Biochemist: An arginine stands among the aromatic side chains on the strands of this target, a TLDc domain-containing protein from Rhizophagus.

The target sequence is: MPQSFNLILRGSRDGFDAGTFHLKCDNQGATIIVAKIKGVDKIVRGYNPLDWEGRQLKSTQDSFIFSFESYDVYEGNIGRVIEPGNAIVCDPSWGPLFGNYNNDSNDLTMNAYGKWTSATNAYPSINISRKFEVEDYEVYQVVNQVDN

The starting minibinder, 64 residues long, is: MRRLTDDELIYAILATMYRTGEVRNDERDVAKLSKVLNAVTGRDIPIEKVRALYERAKREIEAQ

The two are predicted to dock like this:
Amino acid sequence: MPQSFNLILRGSRDGFDAGTFHLKCDNQGATIIVAKIKGVDKIVRGYNPLDWEGRQLKSTQDSFIFSFESYDVYEGNIGRVIEPGNAIVCDPSWGPLFGNYNNDSNDLTMNAYGKWTSATNAYPSINISRKFEVEDYEVYQVVNQVDN
Amino acid sequence: MRRLTDDELIYAILATMYRTGEVRNDERDVAKLSKVLNAVTGRDIPIEKVRALYERAKREIEAQ
């Protein structure tokens, strides 16, 4: 296969804490995160084309977050980052962190203890609960293995 | 690491969607899938390519 699509983390297998997220996901390059929301029949996804390593704000025009079942209208931007300079936050004390904003109001993130939040700041609204838990979440490395 | 092509990105998304059972393999679902994925990613992937990538993801996941 010319492309690689590797499961590198499953919360129920590996743990739901931020430490586990970074242990498994740092230095793996681009990743897709898939989270099944507890209590509703919805899945939210996030794509980080960069890397989760470090303690810094990272810019990209290519990241997105979305939930497939949340949309009745499919025109225009429904998930791509609007403010590329606020796209990805890498912080060892947090899990995945999409969308930086003053006072830590983030568009999609998991805290140190596996509790998730969403907001609408650097990305379009994805129409999910502001606070939620997940039944499980997974992270997939998305790489072409030719040059690794 | 080189930048992902549009096909590689769409394939990876589709593979995760097949794995979760989110998309059922109805032909109407492929049309919706194409529209949503292009709107999310900002790409302009033809529906026939989305169908082909989805069928490839299905084959590869079911094969192990």

How does the binder meet that arginine?

Structural biologist: Every structure and outcome here comes from a model's prediction, not from an experiment. Target Arg45 forms a salt bridge with binder Glu22 and hydrogen bonds with binder Thr16 and Thr20. Around it, the binder's first two helices cover a hydrophobic surface that includes target Phe5, Phe64, Phe66 and Phe68.

Biochemist: Would the R3F variant outcompete the starting design for the target?

Structural biologist: Plausibly not; they are predicted to be evenly matched. Arg3, in the binder's opening loop, forms a salt bridge with target Asp62, while phenylalanine finds no lasting partner. That bridge seems to contribute little. The starting design remains the current lead.

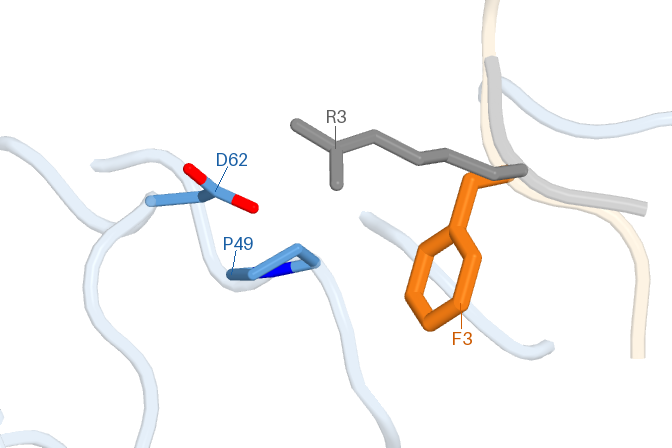
R3F near target Pro49 and Asp62, with the old side chain gray, the new one orange and target residues blue. Only one of the repeated predictions is pictured each time, with dashes for its possible hydrogen bonds; the text follows the consensus of the predictions, so the two can differ.

Biochemist: What does I13M do to the strength of the complex?

Structural biologist: It is predicted to strengthen it. In helix 1, Ile13 rests against target Phe64 and Phe66, whereas methionine lies against Phe66 and Arg45. The binder shifts, and its Arg2 backbone gains a hydrogen bond to target Tyr47 as its Thr16 backbone loses one to Arg45. A flexible, unbranched side chain may allow a better fit overall. I13M is carried forward.

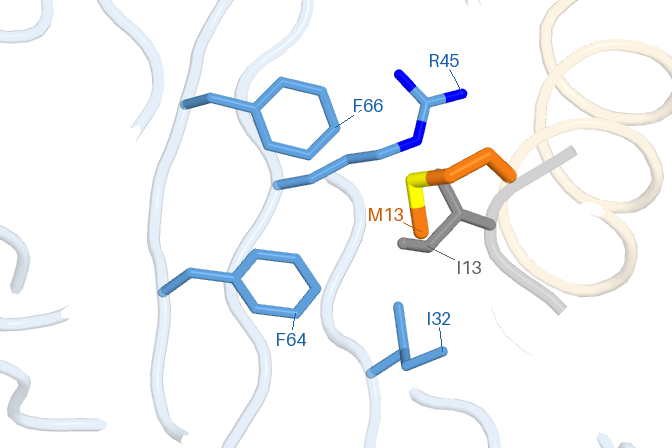
I13M with target Ile32, Arg45, Phe64 and Phe66.

Biochemist: If the current lead acquires A15G and A39I, which way does binding move?

Structural biologist: Sharply downward, the model predicts. In helix 1, glycine keeps little of Ala15's contact with target Phe5. In helix 2, position 39 trades target Ile78 for Val73, and the binder repositions. Glycine may loosen the helix and isoleucine may be too bulky, but this step cannot separate them.

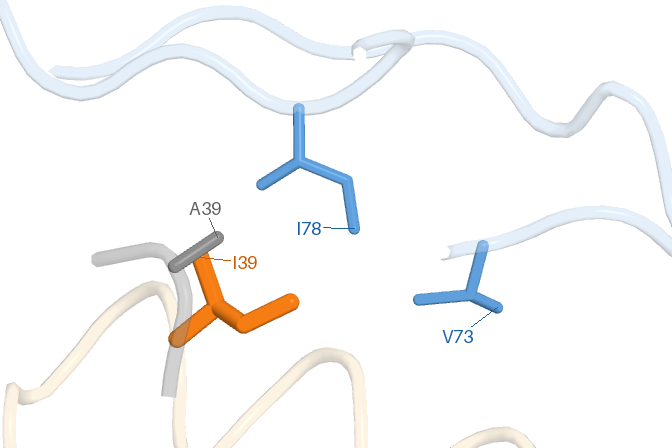
A39I with target Val73 and Ile78.

Biochemist: Tell me whether A15L with S34R improves affinity.

Structural biologist: Yes, predicted affinity improves. Where Ala15 touches target Phe5, leucine reaches Tyr140, whose ring suits a larger hydrophobic neighbor. Position 34 in helix 2 makes no persistent contact as serine or arginine. Leucine is the tempting explanation, but neither substitution is tested alone. Both join the current lead.

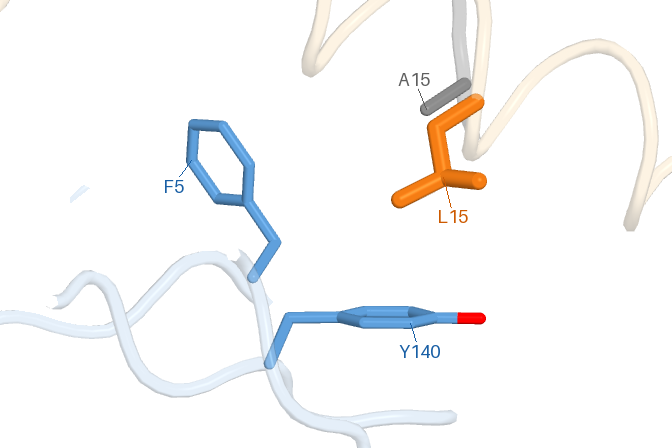
A15L with target Phe5 and Tyr140.

Biochemist: Would K35R outcompete the current lead?

Structural biologist: Probably not; the model has them level. Both side chains lie against target Phe68 from helix 2. Lysine hydrogen bonds to the target backbone at Tyr74, and arginine at Val73 and Gly76, so either long donor appears adequate. Lys35 stays.

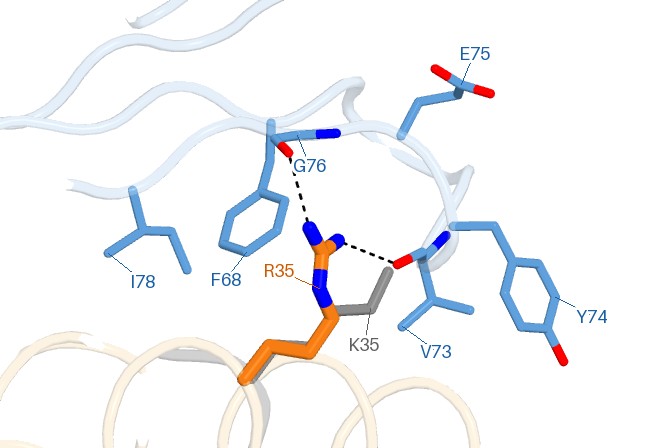
K35R with target Phe68, Val73, Tyr74 and Gly76.

Biochemist: What do R24M and E60F together do to the strength of the complex?

Structural biologist: They weaken it in the prediction. Methionine preserves loop residue Arg24's contact with target Tyr71 but cannot donate its hydrogen bond to the Ser70 backbone. In helix 3, Phe60 meets target Pro2, where glutamate has no stable contact. The missing hydrogen bond may matter, though either substitution could be responsible.

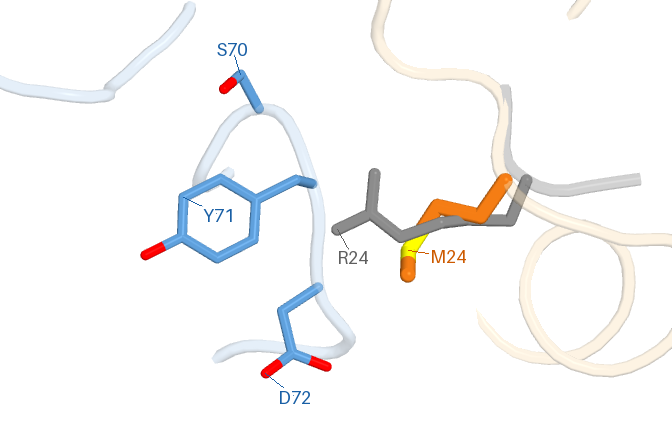
R24M with target Ser70, Tyr71 and Asp72.

Biochemist: Suppose the current lead takes on A12H. Where does binding go?

Structural biologist: Far downward, by prediction. Ala12 in helix 1 sits against target Phe5. Histidine also reaches Ile32 and Tyr140, while binder Leu15 loses Tyr140 and binder Arg19 gains a hydrogen bond to it. I infer that the ring crowds a space suited to a methyl group.

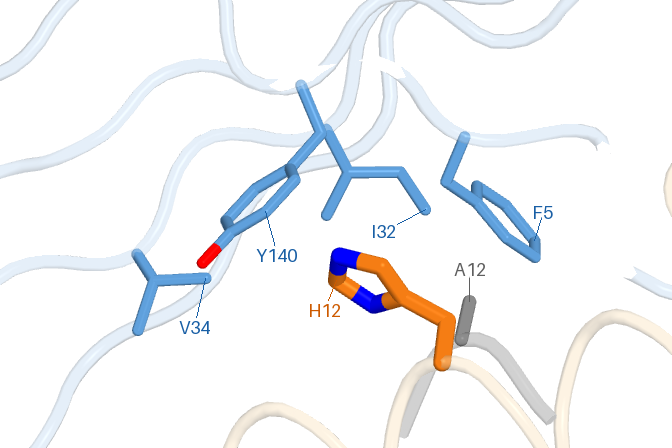
A12H with target Phe5, Ile32, Val34 and Tyr140.

Biochemist: Does A12Q improve affinity?

Structural biologist: No, computed affinity drops steeply. Glutamine adds target Ile32 to alanine's Phe5 contact, but binder Leu15 again leaves target Tyr140, and binder Met13 leaves target Arg45. Flexibility apparently does not make up for extra bulk, and burying a polar group may cost something too.

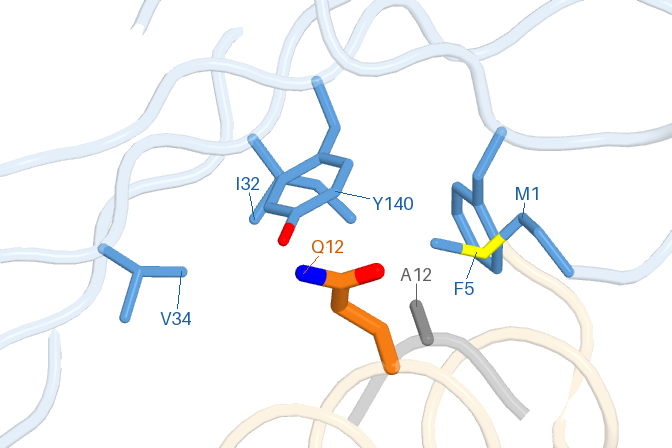
A12Q with target Phe5, Ile32, Val34 and Tyr140.

Biochemist: Would a variant with R2A and A12L outcompete the current lead?

Structural biologist: No, it is expected to lose by a wide margin. Leu12 touches target Ile32 as well as Phe5. Ala2 keeps the backbone hydrogen bond to target Tyr47 but gives up Arg2's contacts with Ala30, Pro49 and Val142. The effects are entangled, yet size would explain all three replacements of Ala12, whereas polarity would not.

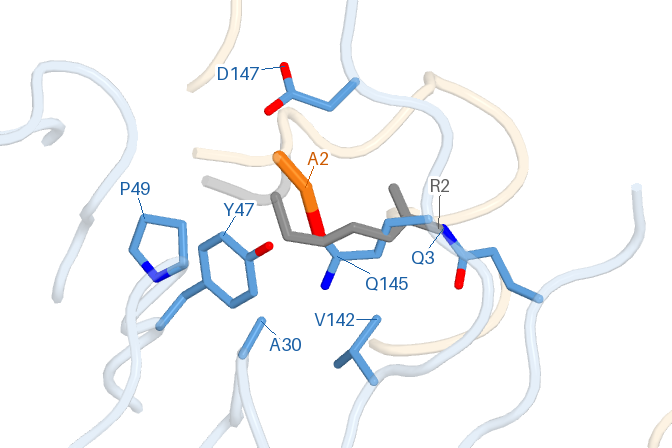
R2A with target Ala30, Tyr47, Pro49 and Val142.

Biochemist: How does E60D affect the strength of the complex?

Structural biologist: Nothing notable happens in the model. Unlike glutamate, aspartate hydrogen bonds to the backbone of target Met1 and touches Pro2. Chain ends are often mobile, which may make such contacts worth little. Glu60 stays.

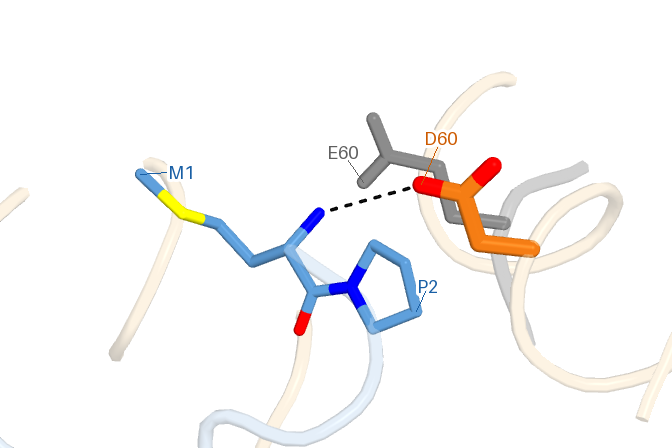
E60D with target Met1 and Pro2.

Biochemist: If the current lead acquires L9W, which direction does binding take?

Structural biologist: Upward, most likely, according to the prediction. Leu9 in helix 1 contacts target Phe64, while tryptophan spans Tyr47, Phe64 and Phe66. Target Phe66 also exchanges binder Met13 and Val36 for Val40. The broad indole ring plausibly fills this aromatic patch more completely. L9W is carried forward.

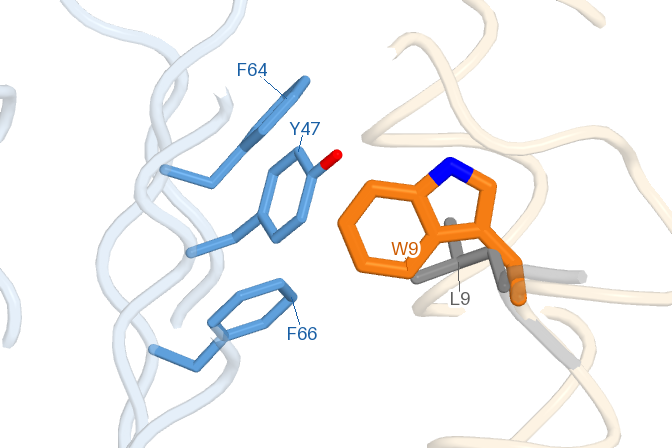
L9W with target Tyr47, Phe64 and Phe66.

Biochemist: Tell me whether V36I improves affinity.

Structural biologist: No, modelled affinity is steady. Either residue in helix 2 covers target Phe68 and Ile78. Despite added contacts elsewhere, the extra carbon seems merely tolerated, and Val36 stays.

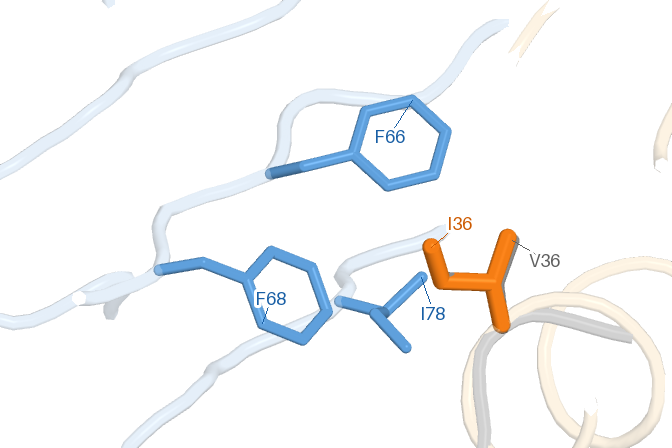
V36I with target Phe66, Phe68 and Ile78.

Biochemist: Would R24K beat the current lead for the target?

Structural biologist: Plausibly not; their predictions look alike. Lysine keeps the hydrogen bond to the backbone of target Ser70 and loses the contact with Tyr71, the reverse of methionine. That hints that the hydrogen bond matters more. Arg24 is retained.

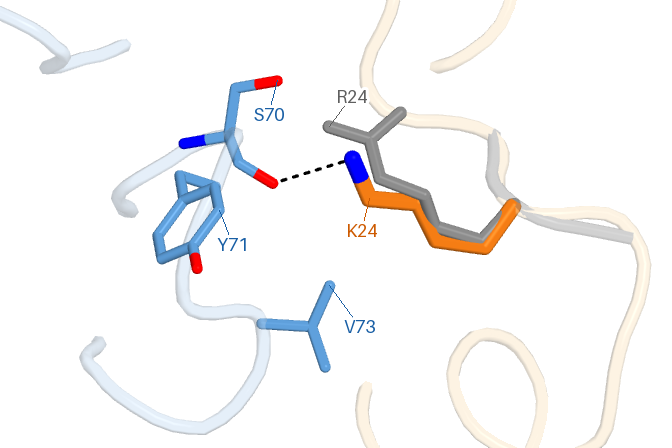
R24K with target Ser70, Tyr71 and Val73.

Biochemist: What do R2T and L4I do to the complex?

Structural biologist: They are predicted to weaken it greatly. Ile4 keeps leucine's partners, target Tyr47 and Val142. Thr2 touches only target Asn144, losing Arg2's packing against Ala30 and Val142 and its hydrogen bonds with Tyr47, Pro49 and Val143. Binder Trp9 also loses target Phe66. The opening loop seems to come unseated, though either branched residue could cause that.

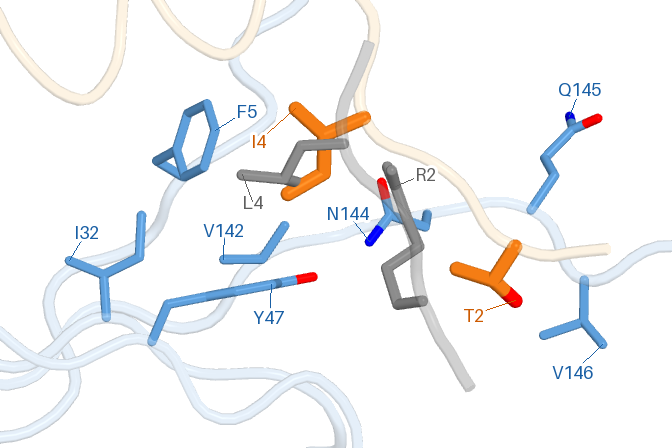
R2T and L4I with target Phe5, Tyr47, Val142 and Asn144.

Biochemist: Imagine the current lead with E22Y. Which way does binding move?

Structural biologist: Steeply downward, the model suggests. In the binder's loop, Glu22 lies against target Ile43 and Ser70 and pairs with Arg45. The tyrosine variant has no reliably predicted placement, so its contacts cannot explain the result. Removing the arginine's charge partner is a reasonable guess.

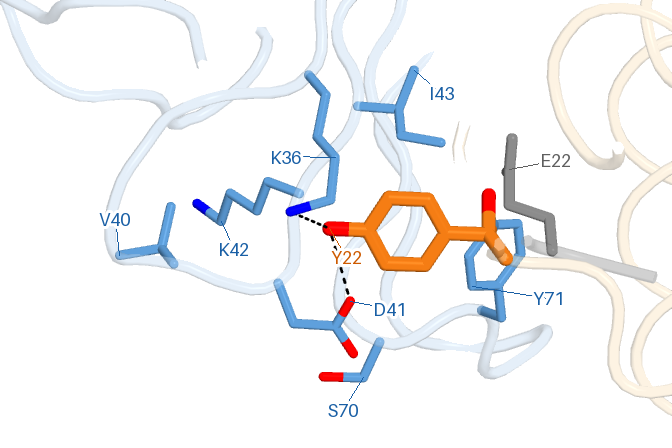
E22Y with target Lys36, Ile43, Ser70 and Tyr71.

Biochemist: Does E60A raise affinity?

Structural biologist: No, expected affinity is about the same. Glu60 only grazes target Pro2 and Gln3, and alanine makes no lasting contact, so there seems little to lose. The current lead stands.

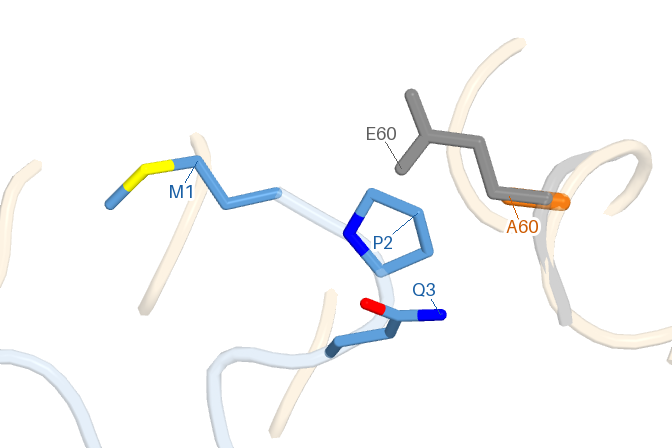
E60A with target Met1, Pro2 and Gln3.

Biochemist: Would V40L outcompete the current lead?

Structural biologist: No, it is predicted to lose. In helix 2, both residues touch target Phe64 and Phe66 and make a backbone hydrogen bond to Arg80. With leucine, however, binder Trp9 loses Phe66, which suggests the two side chains compete for room.

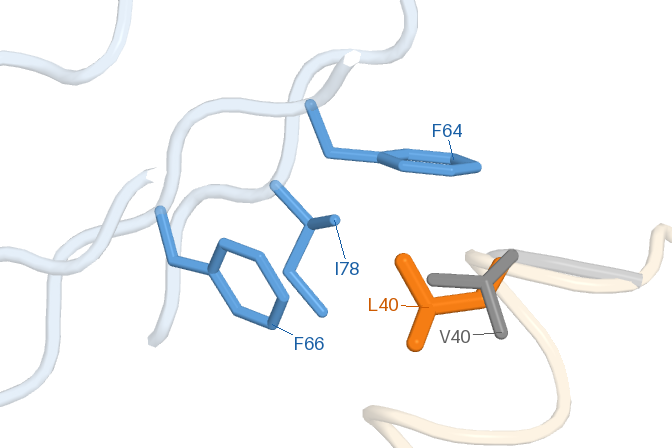
V40L with target Phe64, Phe66 and Ile78.

Biochemist: Which design comes out best overall?

Structural biologist: The one carrying L9W, I13M, A15L and S34R. It is predicted to bind far better than the start, with a confidently modelled interface.

Its sequence is: MRRLTDDEWIYAMLLTMYRTGEVRNDERDVAKLRKVLNAVTGRDIPIEKVRALYERAKREIEAQ

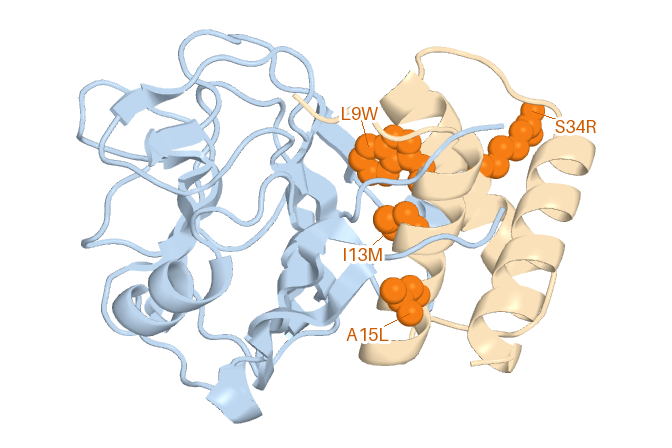
The whole final complex, with the target pale blue, the binder pale orange and side chains that differ from the start as orange spheres.

Biochemist: What does this target want from a binder?

Structural biologist: The predictions favor hydrophobic side chains sized to each spot. On the binder, that means tryptophan at 9 for the aromatic patch, methionine at 13 beside target Arg45, alanine at 12, valine or isoleucine at 36, and valine at 40. Leucine at 15, against target Tyr140, is favored in company with binder Arg34.

Around that core, they favor binder Glu22 opposite target Arg45, arginine or lysine at 24 and 35 for the target backbone, and an opening loop that keeps Arg2 and Leu4. Binder positions 3 and 60 look more forgiving. They argue against bulk at 12, leucine at 40, tyrosine at 22, and the pairs A15G with A39I and R24M with E60F.